Side-chain recognition between a minibinder and a GNAT family acetyltransferase

The binder covered a mixed surface on an acetyltransferase (GNAT) family protein from Actinomycetes: strands and loops bearing aromatic and aliphatic side chains, interspersed with acidic and basic groups. Structures and outcomes alike were computed, and none was confirmed by experiment.

Target sequence: MSTDLRILPVAADDERAVRDWHDVHNLIIPPDALTLDEVRERAVRNRLDVAYLGDTLVGCATLRPPTPDNDGTATVIARILPAHRRRGLGTAFYAHVLERARALSPAAVETIVLESNQDGLRFALAHGFTETERYLLPGDTVAYLTLRLP

Starting minibinder, 67 residues: VSDEEEEARGALSAEALARILKRNPHLVEARREFEEIVRSGRARARVLRELFLKHETPLRKAFRDDL

This is the structural model for those sequences.
């Protein structure tokens, strides 16, 4: 799919990329807002990406790599800001992250969606994910949904 | 929301905790306590909720790491 989407990795010492990822993440998932230091820590453990359309920030993504500790499971999340969710950007961004995940030869691919995020759930189901688990953390009012790609 | 209502709504499961603890091996104390709870046959919703709250800061962070 042809797009002008620029997808850049977030290095923990790249102040602009860290802030951009932080801002998109916190706008999309306010209940799980992170500090900048928490984003830097996550960037060390996971592959984080930011996405731009030209110079306009449009999205953030996470790839949690497969390890023995997670039974070879890659976790893939790609998000586009609401104002930019048209014209195939979500599909292109997701395809990029999924391609990177598959290059790591994972035993399984998962994604996590909050039950309040009906657009995200619809997107994951359309890409072949199926729900395998849901749970409500103590003190939360919105459940976590785990979806797996067969 | 009462404890009984929380259980009925799909409370935190042993399976979800096992997965998160396996994926976060640095949470040694929480993992050790979880394994004892499971081994002793006490892995019901209230007990798992209490374990979560005892280690809430690191466990909530671990669950959020997937978001």
């Amino acid at each position: 799919m042809s797009t002008d989407l620029r997808i850049l990795p977030v290095a923990a010492d790249d102040e602009r990329a860290v802030r951009d990822w932080h801002d998109v993440h916190n706008l999309i998932i306010p209940p799980d807002a992170l500090t900048l230091d928490e984003v830097r820590e996550r960037a060390v453990r996971n592959r984080l990406d930011v996405a731009y359309l030209g110079d306009t920030l449009v999205g953030c993504a996470t790839l949690r790599p497969p390890t023995p500790d997670n039974d070879g499971t890659a976790t893939v999340i790609a998000r586009i800001l609401p104002a930019h969710r048209r014209r195939g950007l979500g599909t292109a961004f997701y395809a990029h992250v999924l391609e990177r995940a598959r290059a790591l030869s994972p035993a399984a691919v998962e994604t996590i969606v909050l039950e309040s995020n009906q657009d995200g759930l619809r997107f994951a189901l359309a890409h072949g994910f199926t729900e395998t688990e849901r749970y409500l953390l103590p003190g939360d009012t919105v459940a976590y949904l785990t979806l797996r790609l067969p | 929301v009462s404890d009984e209502e929380e259980e009925a709504r799909g409370a935190l499961s042993a399976e979800a905790l096992a997965r998160i603890l396996k994926r976060n091996p640095h949470l040694v104390e929480a993992r050790r306590e979880f394994e004892e709870i499971v081994r002793s046959g006490r892995a019901r919703a209230r007990v798992l909720r209490e374990l979560f709250l005892k280690h809430e800061t690191p466990l909530r962070k671990a669950f959020r790491d997937d978001l």

On the target, a strand and loop running from E133 to D140 met the binder's second, fourth and fifth helices. The second helix also reached the target loop around D71, while the binder's C-terminus lay among target I29, D32, I112 and Y144. Each variant was compared with its parent, the best design up to that point.

1. E15->L + K22->H + N24->E left predicted binding to the target about unchanged. Histidine 22 exchanged the lysine's salt bridge to target D71 for packing and a backbone hydrogen bond at target D69. Binder position 15 still only grazed target E133, position 24 had no lasting contact, and binder S13 gained a hydrogen bond to E133. The new contacts may have offset the lost ion pair. The parent was kept.

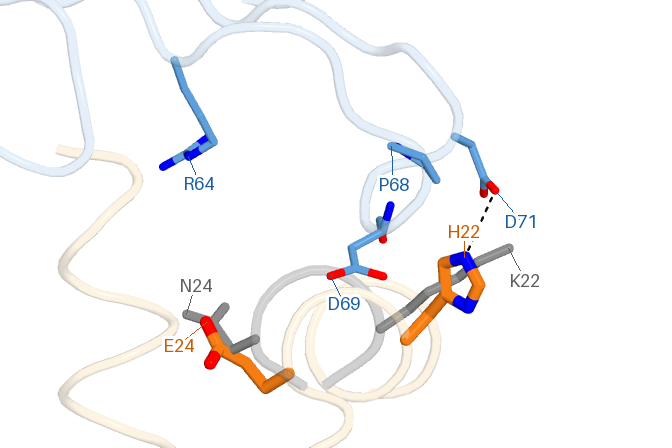
K22->H and N24->E, shown with target R64, P68, D69 and D71; old side chains are gray, new ones orange and target residues blue. The close-ups each come from a single predicted structure, whose polar contacts are dashed; some don't hold up in repeat predictions, and the text doesn't count them.

2. Variant F52->V behaved as a severely compromised binder in the prediction and was set aside. In the parent, this fourth-helix phenylalanine rested against target L137 and P138; with valine, the binder could not be placed reliably. A short, branched side chain probably could not reach across to that nonpolar loop.

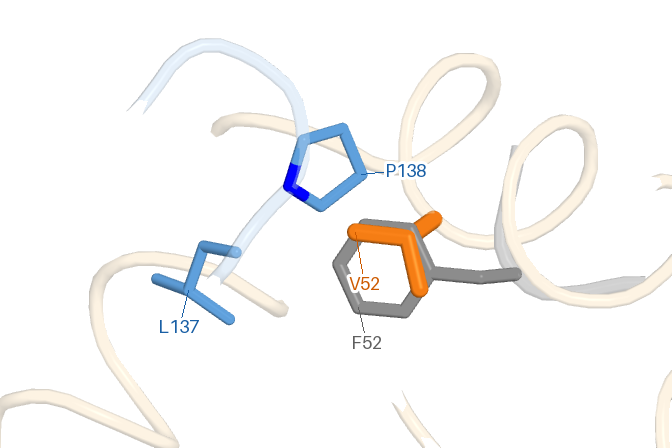
F52->V, shown with target L137 and P138.

3. K22->R + F52->Y against the parent was a tie in modelled binding, and neither was retained. Arginine preserved the salt bridge to target D71, and tyrosine covered target L137 and P138 as phenylalanine had. Binder R60 lost its hydrogen bond to the P138 backbone, but conserving the charge and the ring apparently sufficed.

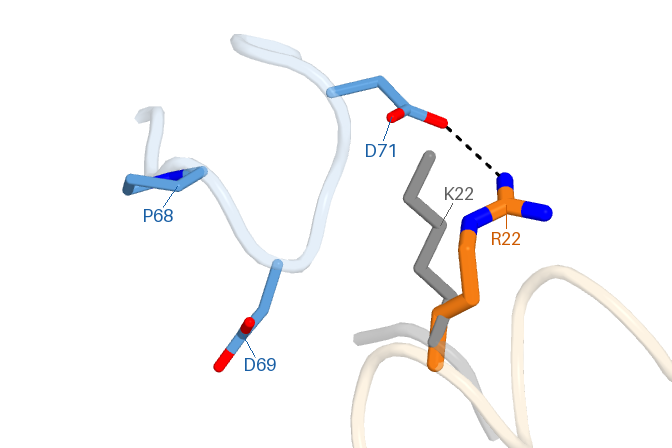
K22->R beside target P68, D69 and D71.

4. E15->R + K22->R moved expected binding in neither direction, so the parent stood. Arginine 22 again paired with target D71. Arginine 15 reached the backbone of target T132, where glutamate had merely brushed target E133, while binder D65 lost its salt bridge to target R45. An added hydrogen bond thus brought no evident net benefit.

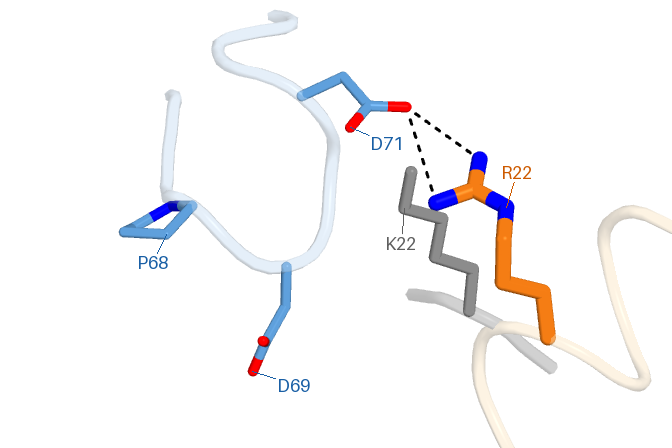
K22->R and the target loop residues P68, D69 and D71.

5. Variant L67->H was predicted to be an improved binder and became the parent. The terminal leucine had lain against target I29, D32, I112 and Y144, with a backbone hydrogen bond to target R79. Histidine kept the packing on I112 and Y144 and hydrogen-bonded to target D32 and Y135, while binder D66 gained a backbone hydrogen bond to target R64. The imidazole plausibly suited a site that offers both nonpolar surface and polar partners.

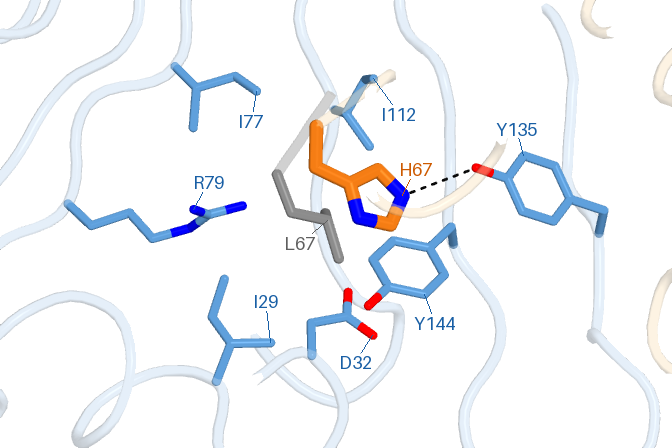
L67->H among target I29, D32, R79, I112, Y135 and Y144.

6. For R19->Y against the parent, the computed advantage went to the parent by a wide margin. The second-helix arginine had formed a salt bridge with target E133, and the tyrosine variant yielded no dependable bound arrangement. Loss of the positive charge, the bulk of the ring, or both could have been responsible.

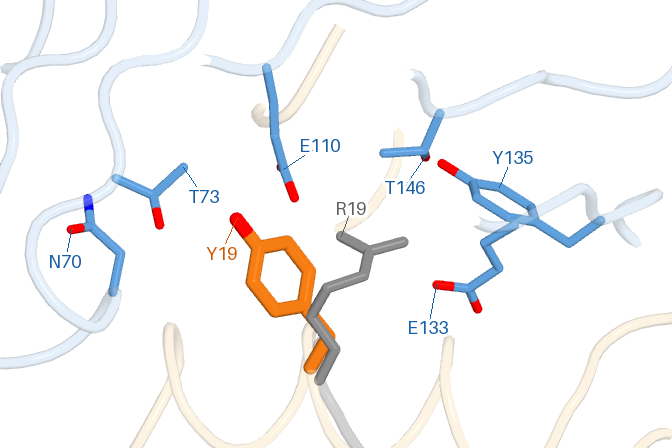
R19->Y, shown with target N70, E110, E133 and Y135.

7. R9->S + R23->S sent predicted binding downward and was dropped. Binder position 9 stayed at the fringe of target L136. Arginine 23 had leaned on target N70, close to the like charge of target R64; serine touched that arginine instead. The binder shifted and, despite some new contacts, lost others, including the salt bridge from its D65 to target R45. Relieving a possible repulsion was apparently not enough, although neither substitution was tested alone.

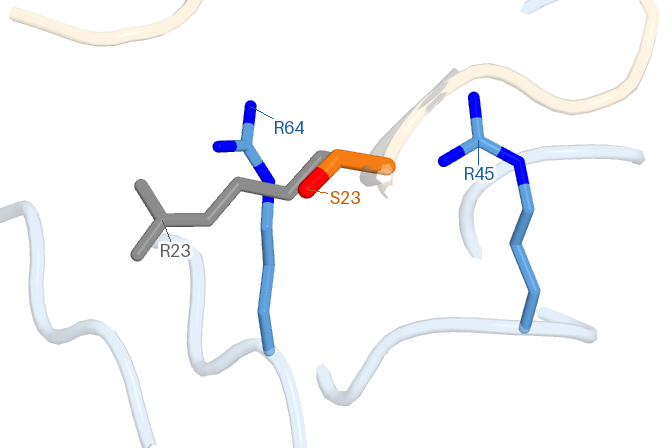
R23->S near target R45 and R64, with the old binder laid onto the new pose.

8. Variant A16->Q + D66->L + H67->L behaved as an improved binder in the model, and all three substitutions were carried forward. Glutamine 16 stayed against target Y135 but lacked alanine's backbone hydrogen bond to target E133. Leucine 66 gave up the salt bridge to target R64 while keeping the backbone hydrogen bond. Leucine 67 traded histidine's polar contacts for a seat among target I29, D32, L114 and Y144 and a backbone bond to target R79. Binder L12 also settled on Y135. Better nonpolar packing may explain the gain, which could not be assigned to any one substitution.

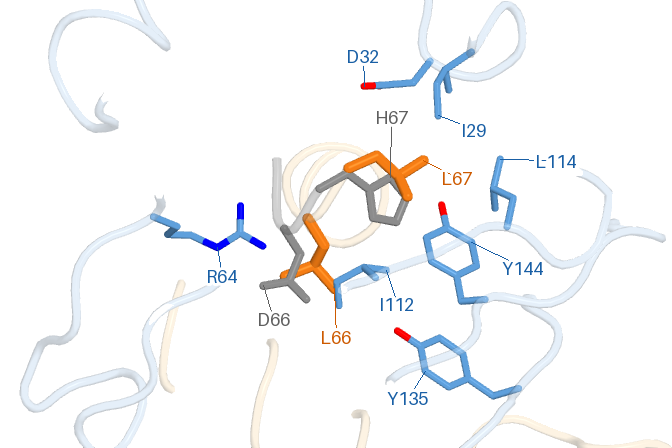
H67->L and D66->L, shown with target I29, D32, R64, L114 and Y144.

9. F63->L against the parent gave a large advantage in predicted binding to the parent. The fifth-helix phenylalanine had spanned target Y135, L137 and Y144, and leucine no longer reached Y135. The binder moved, gaining contacts elsewhere but lifting its L53 off target P138. The broad ring seemed to help fix the orientation of the whole binder.

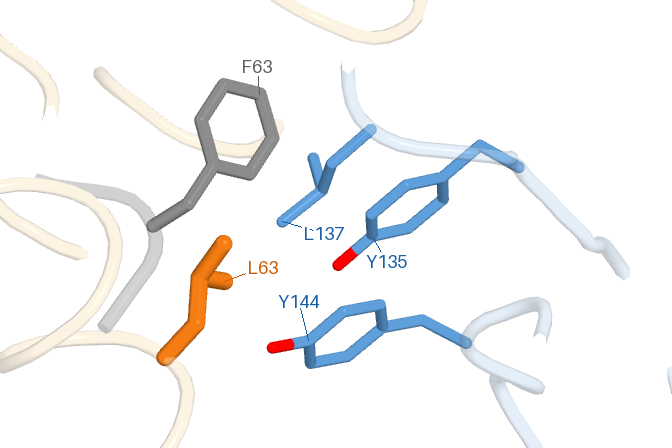
F63->L beside target Y135, L137 and Y144.

10. F34->L had no appreciable effect on computed binding and was not adopted. Neither residue at this third-helix position made a persistent contact with the target. The same exchange that was costly at binder position 63 was tolerated here, presumably because it lay outside the interface.

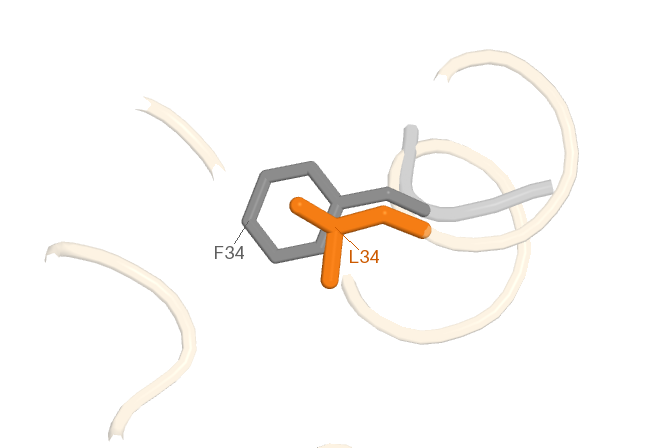
F34->L, with no target residue close enough to be drawn.

11. Variant L67->F was modelled as a compromised binder, and leucine stayed. Phenylalanine retained target I29, L114 and Y144 and the backbone bond to target R79, and touched target I112 in place of D32. The contacts alone did not explain the decline; a large ring without histidine's polar atoms may have fitted less comfortably.

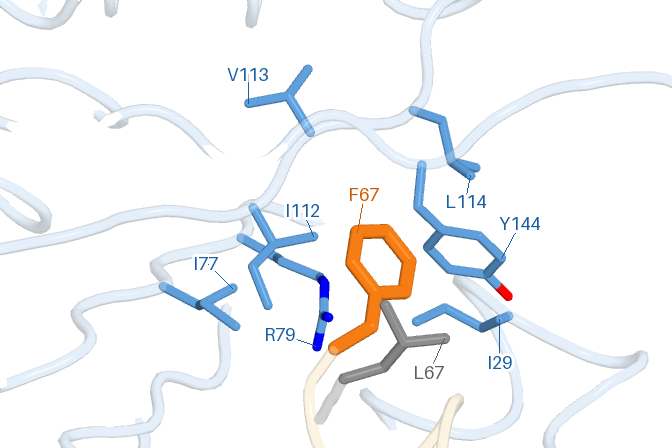
L67->F among target I29, R79, I112, L114 and Y144.

12. R19->K against the parent ended level in expected binding, and arginine was kept. Lysine formed the same salt bridge with target E133. Set beside the tyrosine variant, this suggested that the position needed a positive charge on a flexible side chain, which either basic residue could supply.

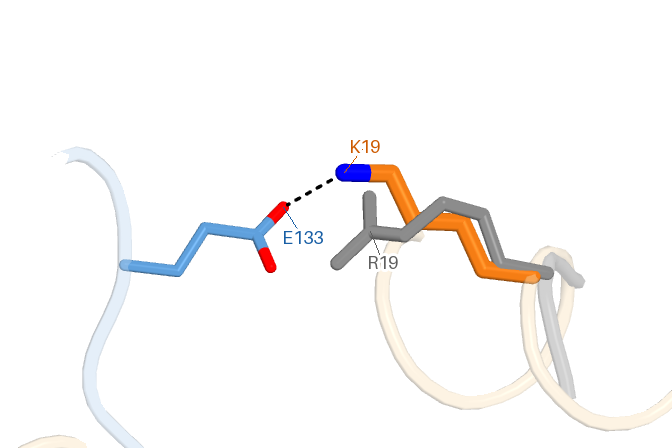
R19->K beside target E133.

13. K22->I + F52->L drove predicted binding sharply downward, and the pair was discarded. In the parent, lysine 22 had engaged target D69 and D71, and phenylalanine 52 had covered target L137 and P138. No trustworthy complex emerged for the variant. Since histidine had been tolerated at 22 without the salt bridge, whereas valine alone at 52 was very damaging, loss of the ring was the likelier cause, though isoleucine may have contributed.

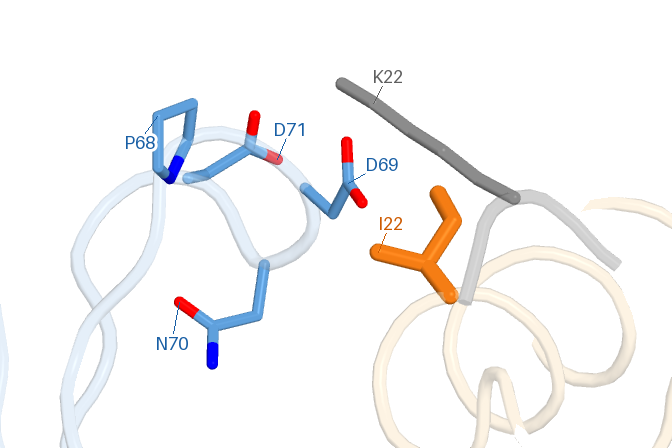
K22->I, shown with target P68, D69, N70 and D71.

14. Variant R19->S + L67->T behaved as a much weaker binder in the prediction and went no further. Serine 19 scarcely reached target E133, so the salt bridge disappeared. Threonine 67 held on to target R79 and Y144 but lost leucine's contacts with target I29, D32 and L114, and the binder changed position. Separate anchors appeared to have been weakened together, with the share of each unresolved.

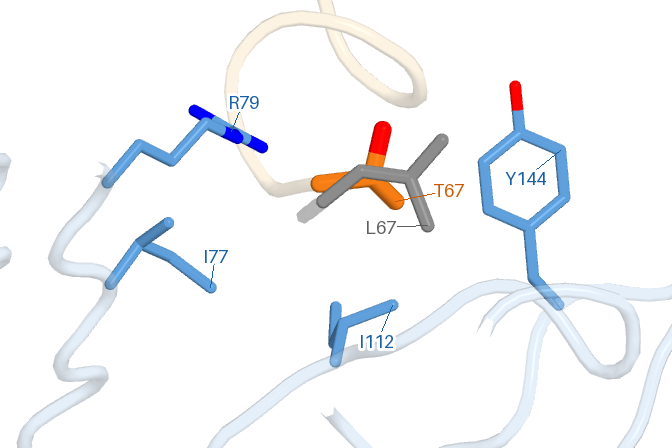
L67->T near target I77, R79, I112 and Y144, with the old binder laid onto the new pose.

15. For A11->L + L67->A against the parent, modelled binding strongly favored the parent. Leucine 11, in a binder loop, lay against target L136, which alanine had only skimmed. Alanine 67 kept the backbone bond to target R79 and touched target I112 and Y144, but gave up I29, D32 and L114. An underfilled terminal site probably outweighed the added loop contact.

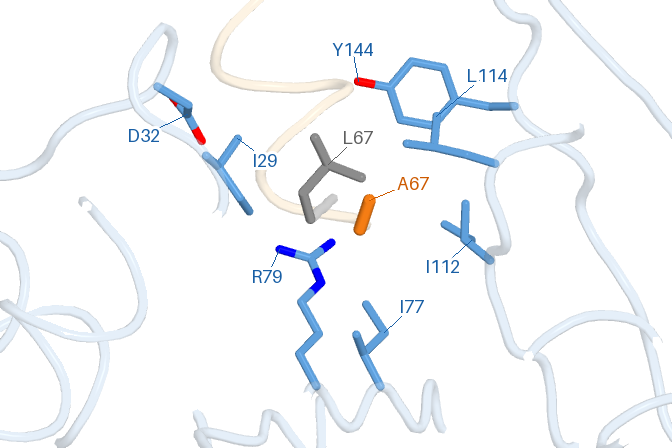
L67->A among target I29, D32, R79, I112, L114 and Y144.

16. Q16->P + K22->R moved predicted binding upward, and this variant became the parent. Proline 16 rested on target E133 as well as Y135, which glutamine had already touched. Arginine 22 kept the salt bridge to target D71 and replaced packing on target D69 with a hydrogen bond to its backbone. K22->R had appeared earlier in neutral variants, which hinted at a role for proline, perhaps in stiffening the early part of the second helix, but its effect was never isolated.

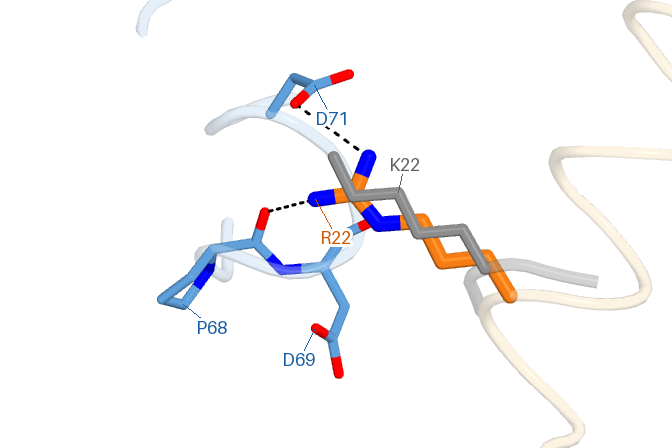
K22->R, shown with target P68, D69 and D71.

17. Variant E15->R + L48->F + L66->D was computed to be a compromised binder and was not retained. Arginine 15 turned a like-charge approach to target E133 into a salt bridge but came near target R148. Binder position 48 remained out of steady contact. Aspartate 66 restored the salt bridge to target R64, while binder L67 slipped from target L114 to I112 and binder R23 left target N70. The new ion pairs may not have repaid the repulsion and altered packing, although no single substitution could be blamed.

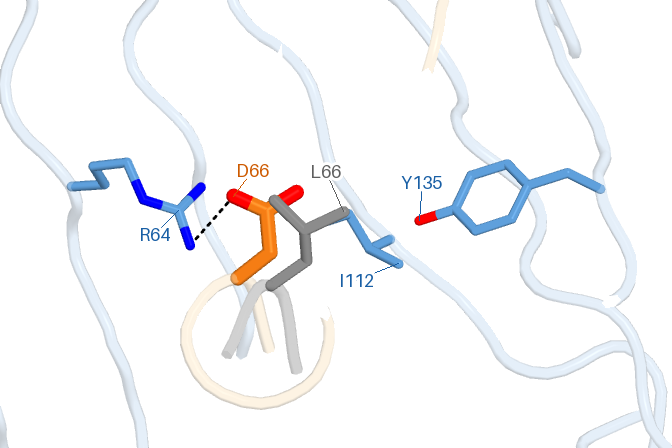
L66->D beside target R64, I112 and Y135.

The best design overall was variant 16, which differed from the start by A16->P + K22->R + D66->L. Its predicted binding was far better than that of the starting design, and its interface was modelled with confidence.

Final sequence: VSDEEEEARGALSAEPLARILRRNPHLVEARREFEEIVRSGRARARVLRELFLKHETPLRKAFRDLL

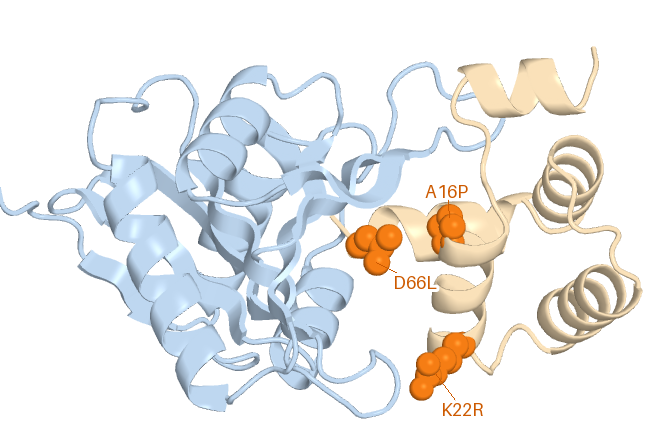
The whole final complex, with the target pale blue, the binder pale orange and the side chains that differ from the start as orange spheres.

For this target, the predictions favored a binder with aromatic anchors on the nonpolar patch around target Y135, L137 and P138: phenylalanine or tyrosine at binder position 52, and phenylalanine at 63. They also favored arginine or lysine at binder position 19, opposite target E133. The binder's terminal position 67 was best served by leucine, for packing, or histidine, for packing with hydrogen bonds. Histidine led when aspartate preceded it, but the highest-ranked designs ended in a pair of leucines. Proline 16, arginine 22 and leucine 66 of the binder were supported only as parts of combinations. The predictions disfavored smaller aliphatic residues at 52 or 63, uncharged residues at 19, phenylalanine at 67 and, less certainly, small residues at 67 or serines at 9 and 23. Extra polar contacts did not reliably help, and keeping the anchors seated appeared to matter more.